Minibinder variants against a DUF3253 domain-containing protein

The target is a DUF3253 domain-containing protein from Cyanophyceae.

Target sequence: MPDRALIRKTILEKVQQRGLDKTICPSEVARMLGGEEWRSLMDDVRSVGLDLVKQGHIEVTQQGNVVDIQTVKGPIRFRITQKGLKLFNKREQ

Starting binder sequence: SLDALQDLLGEVVDDLEEKGGKMSVEELVNKLKEVERIVSETESKKELKLMLEELLETREEFINLNAPPEVMKELDDTIALAKEKLAQ

A model of the two together, with the target as the first chain:
Amino acid sequence: MPDRALIRKTILEKVQQRGLDKTICPSEVARMLGGEEWRSLMDDVRSVGLDLVKQGHIEVTQQGNVVDIQTVKGPIRFRITQKGLKLFNKREQ
Amino acid sequence: SLDALQDLLGEVVDDLEEKGGKMSVEELVNKLKEVERIVSETESKKELKLMLEELLETREEFINLNAPPEVMKELDDTIALAKEKLAQ
């Protein structure tokens, strides 16, 4: 099973590749890592996403608006912040 | 590939979410035709199943974003193609 470190790396890679002001769906990460069992990863993906929000590395959006992942209902997306992008670039050096 | 399909679908969703989005309806439909081509070229049933789930989830996002009828139709055509290939 993918661990939380791999989930974190995958989220950051996908949002970094999309770039600022672009988003990914959390289920994209789950499908890439879990294949047909992707639904079983969704709680972990959301949990790692929350850690990244608290660290300021990503934002959560709904219909283009930044929302609070802990209170919002319905589909959400992730996008990288300037802080997250700078952190990712440093680690790739 | 699944990653390429995810990227293209994300571009369409991002544009639909933007106030005064930058792509015309025709450009959005053309992006979705690229997605349809990826589905048509995919033979792995495992990959097709994941693509179908991605397309269905994207359909819900299109509804929430009031996607134009032409854009919705092209997505639905792609979903139908994926289902047809899985039934073979």

Every structure and every effect on binding described here comes from computation, not from measurement.

Trial 1 makes the replacement Asp14→Glu in the binder's first helix. Taken alone, this variant is predicted to bind far less tightly than the starting design. Asp14 forms a salt bridge with target Arg18, rests against Lys22 and hydrogen-bonds to the side chain and backbone of Thr23. With glutamate, the binder cannot be placed reliably. The charge is unchanged, so the extra methylene probably spoils a close polar fit. Asp14 stays.

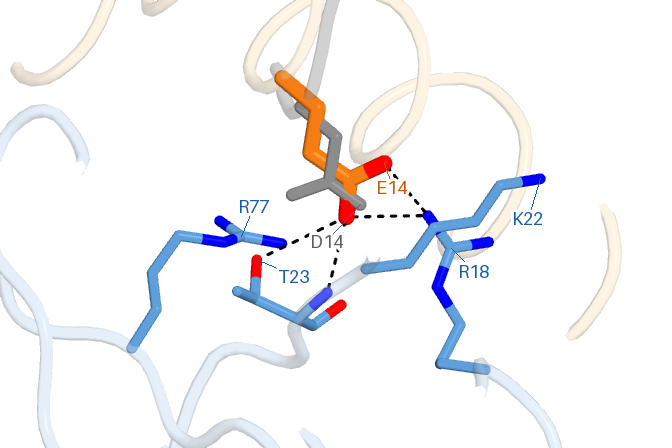
Asp14→Glu, with the old side chain in gray, the new one in orange, and target Arg18, Lys22, Thr23 and Arg77 in blue. The close-ups each come from a single predicted structure, whose polar contacts are dashed; the text counts only contacts that most of the models share.

Trial 2 is Leu2→Trp, also in helix 1. Relative to the starting design, it is expected to bind far worse. Leu2 only grazes target Arg31, and the variant has no dependable binding position. The bulky indole may not fit, though no contact shows this. Leu2 stays.

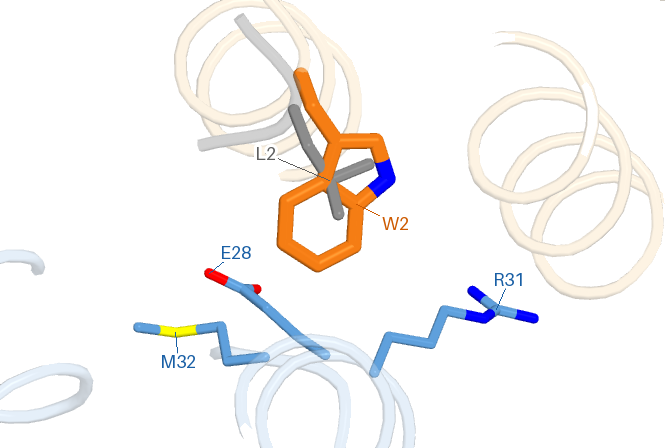
Leu2→Trp beside target Glu28, Arg31 and Met32.

The short version for trial 3, Leu2→Val + Glu54→Leu + Leu65→Phe: much worse predicted binding. In binder helix 3, Glu54 makes a salt bridge with target Arg31, while Leu65 has no lasting contact. The variant yields no trustworthy complex. Losing the charge pair is a plausible cause, but the replacements cannot be judged separately, and none is kept.

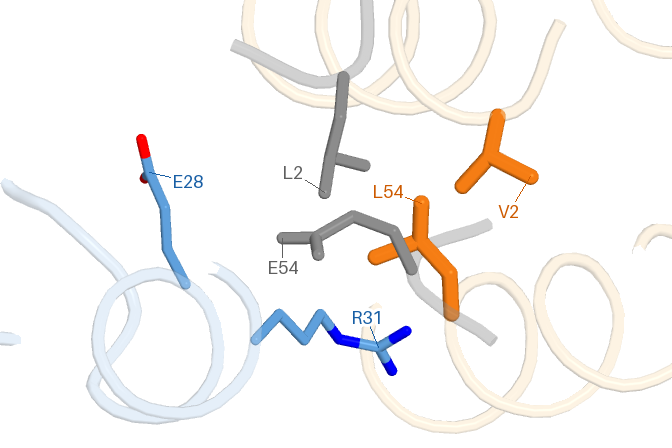
Glu54→Leu and Leu2→Val with target Glu28 and Arg31.

Trial 4 combines Gln6→Glu + Leu50→Glu + Glu57→Lys. Predicted affinity falls steeply. Binder Gln6 hydrogen-bonds to target Lys14 and touches Glu28, binder Leu50 lies against target Arg31 and Gly35, and binder Glu57 bonds to target Ser27 and Arg31. The variant's placement is uncertain. Repulsion from target Glu28 or Arg31 could contribute, but no single replacement can be blamed. The starting design remains the best design so far.

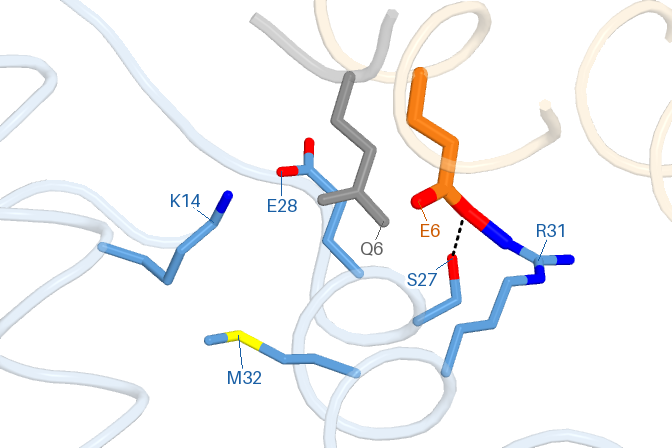
Gln6→Glu with target Lys14, Ser27, Glu28, Arg31 and Met32.

Trial 5, Glu11→Asp in helix 1, is a keeper, predicted to bind far better. Glu11 only brushes target Arg18, whereas Asp11 forms salt bridges with both Arg18 and Lys22. Binder Asp7 gains a backbone hydrogen bond to target Arg18, though it also nears the like-charged Glu28, and binder Asp14 settles against target Thr23. The shorter side chain seems to hold its carboxylate where both basic residues can reach it.

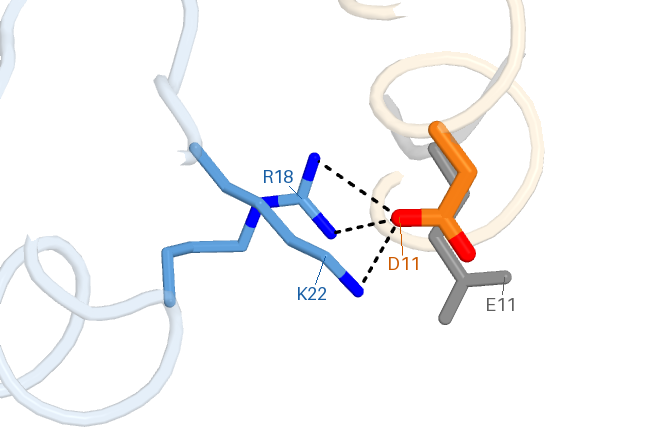
Glu11→Asp with target Arg18 and Lys22.

Trial 6 is Glu61→Phe in helix 3. Taken alone, this variant is predicted to bind more tightly than the best design so far. Glu61 touches target Pro75 and pairs with Arg77. Phe61 gives up that salt bridge but nestles against target Cys25, Pro75, Ile76 and Arg77. Binder Glu53 and Glu54 also gain contact with target Arg31, and binder Glu57 with target Cys25. Covering this largely nonpolar patch appears to be worth more than the charge pair. Phe61 is carried forward.

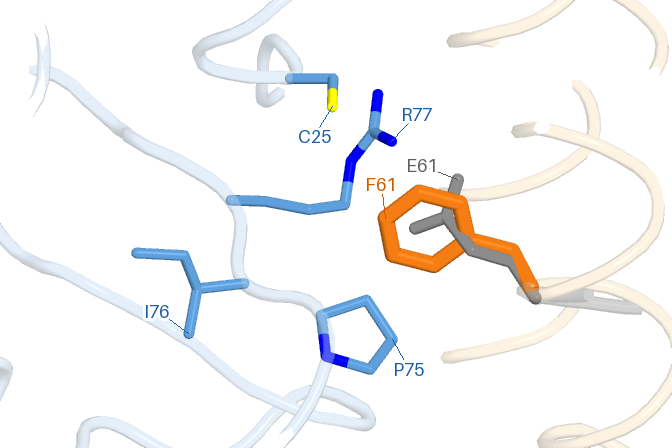
Glu61→Phe with target Cys25, Pro75, Ile76 and Arg77.

Trial 7 is Gln6→Val in helix 1. Relative to the best design so far, it is expected to bind worse. Gln6 hydrogen-bonds to target Lys14 and the backbone of Glu28. Valine still touches Glu28 but makes neither bond, and binder Asp3 loses its salt bridge with target Lys14. The site seems to favor a side chain that can hydrogen-bond, and Gln6 stays.

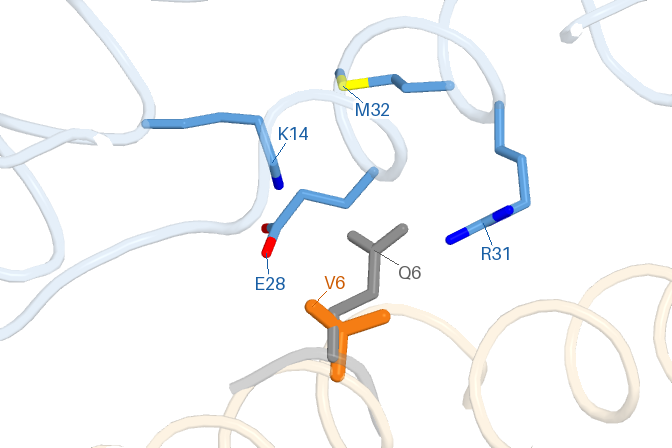
Gln6→Val with target Lys14, Glu28, Arg31 and Met32.

The short version for trial 8, Gln6→Arg: much worse computed binding. Arginine keeps contact with target Glu28, but lacks glutamine's hydrogen bonds and puts a positive charge near target Lys14. Binder Asp7 loses its bond to target Arg18, and binder Glu53 its contact with target Trp38, although binder Asn64 reaches target Pro75. Repulsion may be shifting the whole binder. The replacement is dropped.

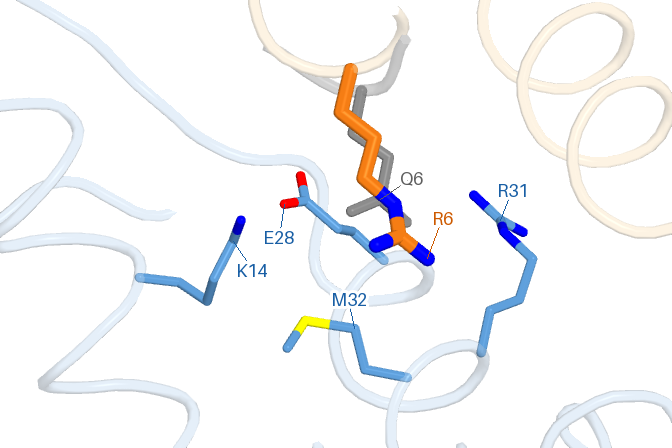
Gln6→Arg with target Lys14, Glu28, Arg31 and Met32.

Trial 9 is Glu54→His in helix 3. Predicted affinity stays about the same. Glu54 pairs with target Arg31 but sits near the negative Glu28, while histidine hydrogen-bonds to Arg31 and leans on Glu28. Relief of repulsion may offset the lost salt bridge. Among other shifts, binder Glu53 gains a hydrogen bond to target Trp38, and binder Gln6 loses its bond to target Lys14. Glu54 stays.

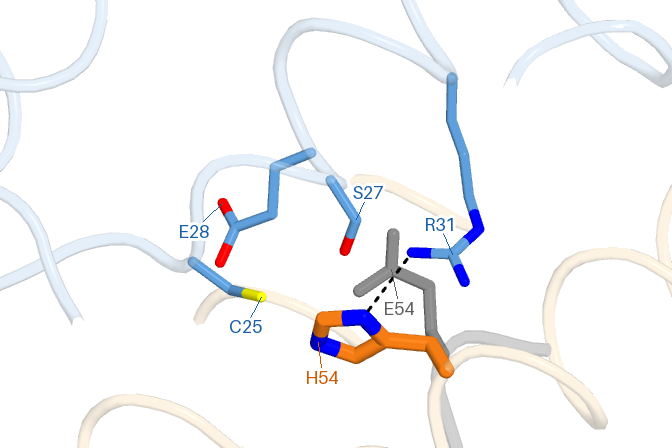
Glu54→His with target Cys25, Ser27, Glu28 and Arg31.

Trial 10, Lys46→His + Glu53→Asp + Asn64→Met along helix 3, is a keeper, expected to bind better. His46 adds a hydrogen bond to target Glu36, which also gains a salt bridge with binder Lys49. Asp53 keeps the salt bridge with target Arg39, gives up contact with Arg31 and adds a hydrogen bond to Trp38. Met64 retains a backbone hydrogen bond to target Gln63 and lays its longer, nonpolar side chain against Gln62, Gln63 and Pro75. Any of these could contribute to the gain.

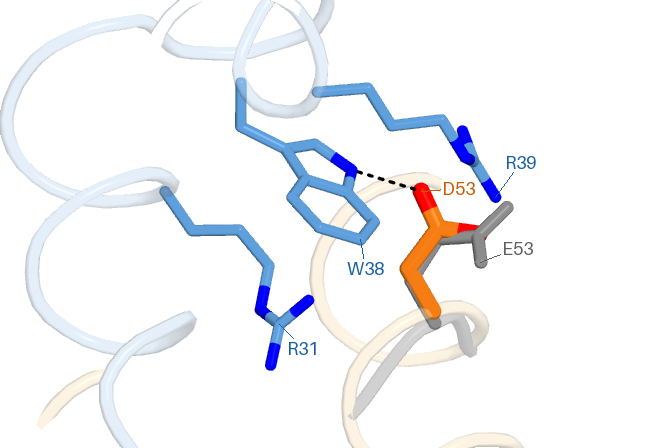
Glu53→Asp with target Arg31, Trp38 and Arg39.

Trial 11 is Glu57→Thr + Leu65→Ala, both in helix 3. This variant is predicted to bind more tightly than the best design so far. Glu57 touches target Cys25, hydrogen-bonds to Ser27 and pairs with Arg31, all of which threonine merely skims. Ala65 loses leucine's contact with target Gln63. Binder Leu50 gains contact with target Glu36, while binder Glu17 loses contacts at target Gln63 and Gly64. These changes, mostly losses, do not explain the result. Both replacements are carried forward.

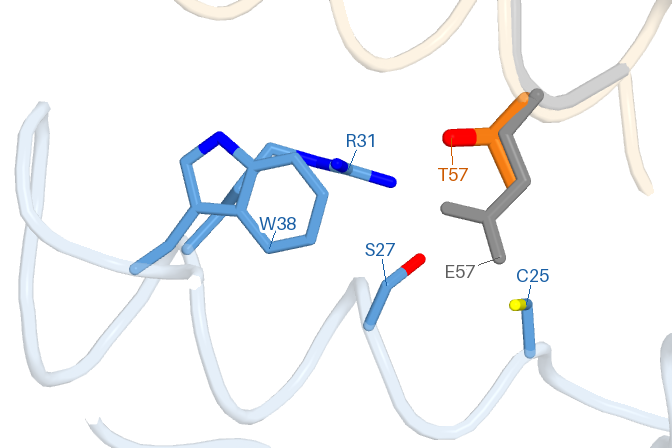
Glu57→Thr with target Cys25, Ser27, Arg31 and Trp38.

Trial 12 is Asp53→Phe. Relative to the best design so far, it is expected to bind worse. Both side chains lie against target Arg31 and Trp38, and Phe53 adds a backbone hydrogen bond to Arg31. However, the ring cannot hydrogen-bond to target Trp38 or form the salt bridge with Arg39, which suggests that packing alone is a poor substitute for a carboxylate here. Asp53 stays.

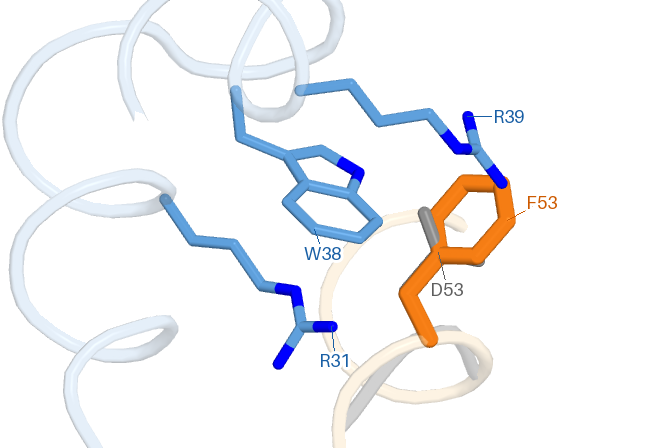
Asp53→Phe with target Arg31, Trp38 and Arg39.

The short version for trial 13, His46→Ser: no real change in predicted binding. Histidine touches and hydrogen-bonds to target Glu36, which the small serine hardly reaches. The salt bridge between binder Asp3 and target Lys14 also disappears. Neither interaction seems to contribute much. His46 stays.

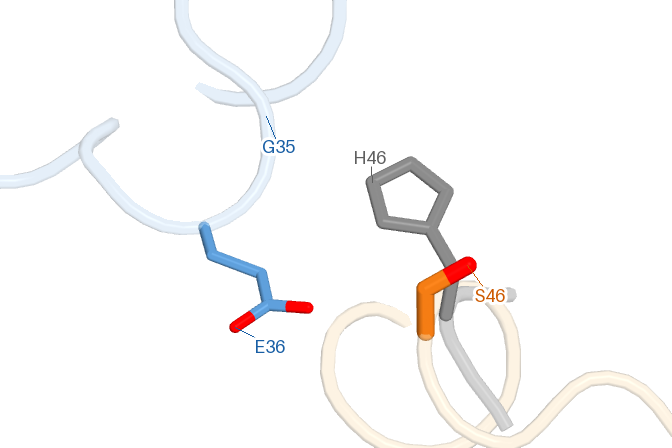
His46→Ser with target Gly35 and Glu36.

Trial 14 is Asp11→Met. Predicted affinity drops sharply. The salt bridges with target Arg18 and Lys22 vanish, and the uncharged methionine finds no stable partner. Binder Asp7 also loses its backbone bond to target Arg18, and binder Asp14 its packing against target Thr23. Both contacts arrived with Asp11, which suggests that it seats this stretch of helix 1. Asp11 stays.

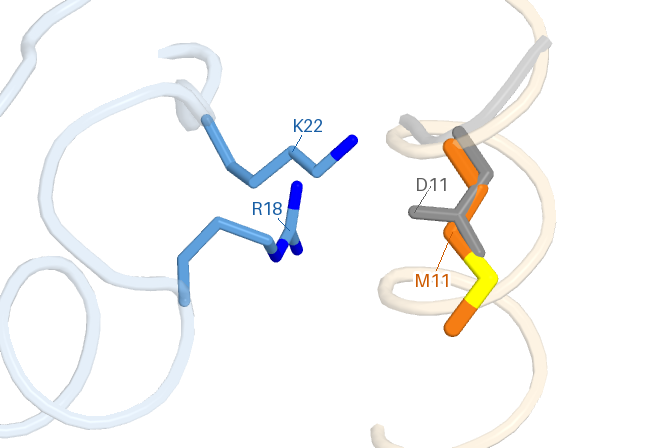
Asp11→Met with target Arg18 and Lys22.

Trial 15, Glu60→Lys in helix 3, brings no clear gain or loss in predicted binding. Either side chain makes only glancing contact with target Pro75, so the reversed charge probably has little to act on. Glu60 stays.

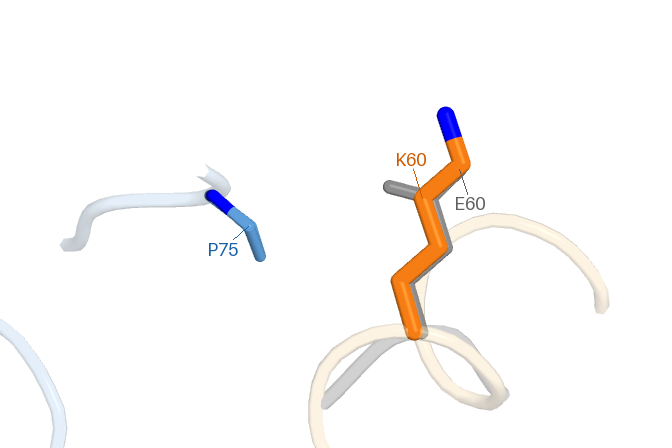
Glu60→Lys with target Pro75.

Trial 16 is His46→Lys, which restores the starting residue. Taken alone, this variant is predicted to bind about as tightly as the best design so far. Lysine touches target Glu36 without histidine's hydrogen bond, and binder Lys49 and Leu50 lose their contacts with that residue. The result suggests that the gain in trial 10 owes more to Asp53, Met64 or both. His46 stays.

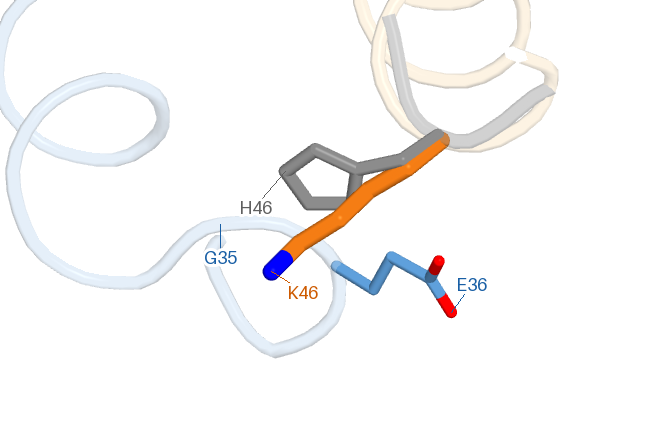
His46→Lys with target Gly35 and Glu36.

Trial 17 is Glu17→Asp in helix 1. Relative to the best design so far, it is expected to bind about the same. Both acids rest against target Gln63, so length seems unimportant here. Binder Asp3 again loses its salt bridge with target Lys14 at no apparent cost. Glu17 stays.

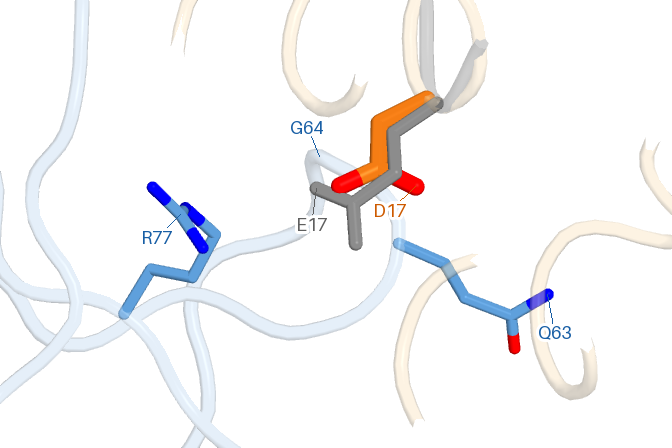
Glu17→Asp with target Gln63, Gly64 and Arg77.

The best design overall comes from trial 11 and is predicted to bind far better than the start, with a confidently modelled interface. It carries Glu11→Asp + Lys46→His + Glu53→Asp + Glu57→Thr + Glu61→Phe + Asn64→Met + Leu65→Ala.

Final binder sequence: SLDALQDLLGDVVDDLEEKGGKMSVEELVNKLKEVERIVSETESKHELKLMLDELLTTREFFIMANAPPEVMKELDDTIALAKEKLAQ

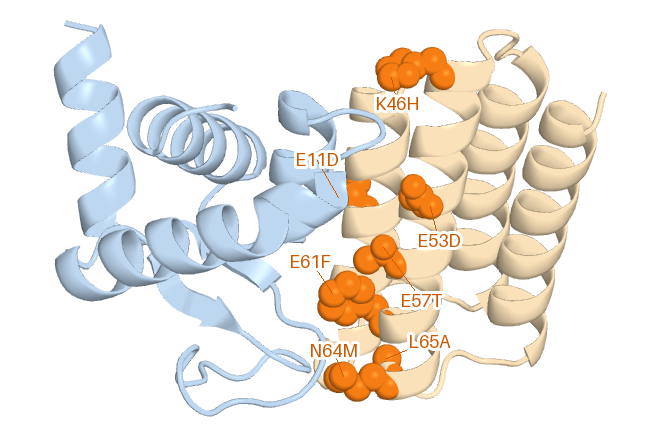
The whole final complex, with the target in pale blue, the binder in pale orange and the side chains that differ from the start as orange spheres.

In binder helix 1, the predictions favor short acidic side chains: aspartate at positions 11 and 14, facing target Arg18, Lys22 and Thr23. Position 6 does best with neutral, polar glutamine, next to target Lys14 and Glu28. In helix 3, they favor phenylalanine at 61 against target Cys25 and the stretch from Pro75 to Arg77, and an acid at 53 beside target Trp38 and Arg39. Position 54 accepts glutamate or histidine, both polar partners for target Arg31. Binder Met64, Thr57 and Ala65 are supported only in combination, while positions 17, 46 and 60 tolerate the replacements tried.

The predictions argue against longer acids at binder positions 11 and 14, nonpolar side chains at 6, 11 and 53, a positive charge at 6 and tryptophan at 2. Overall, they favor closely fitted carboxylates at the target's basic sites and nonpolar contact around its Pro75.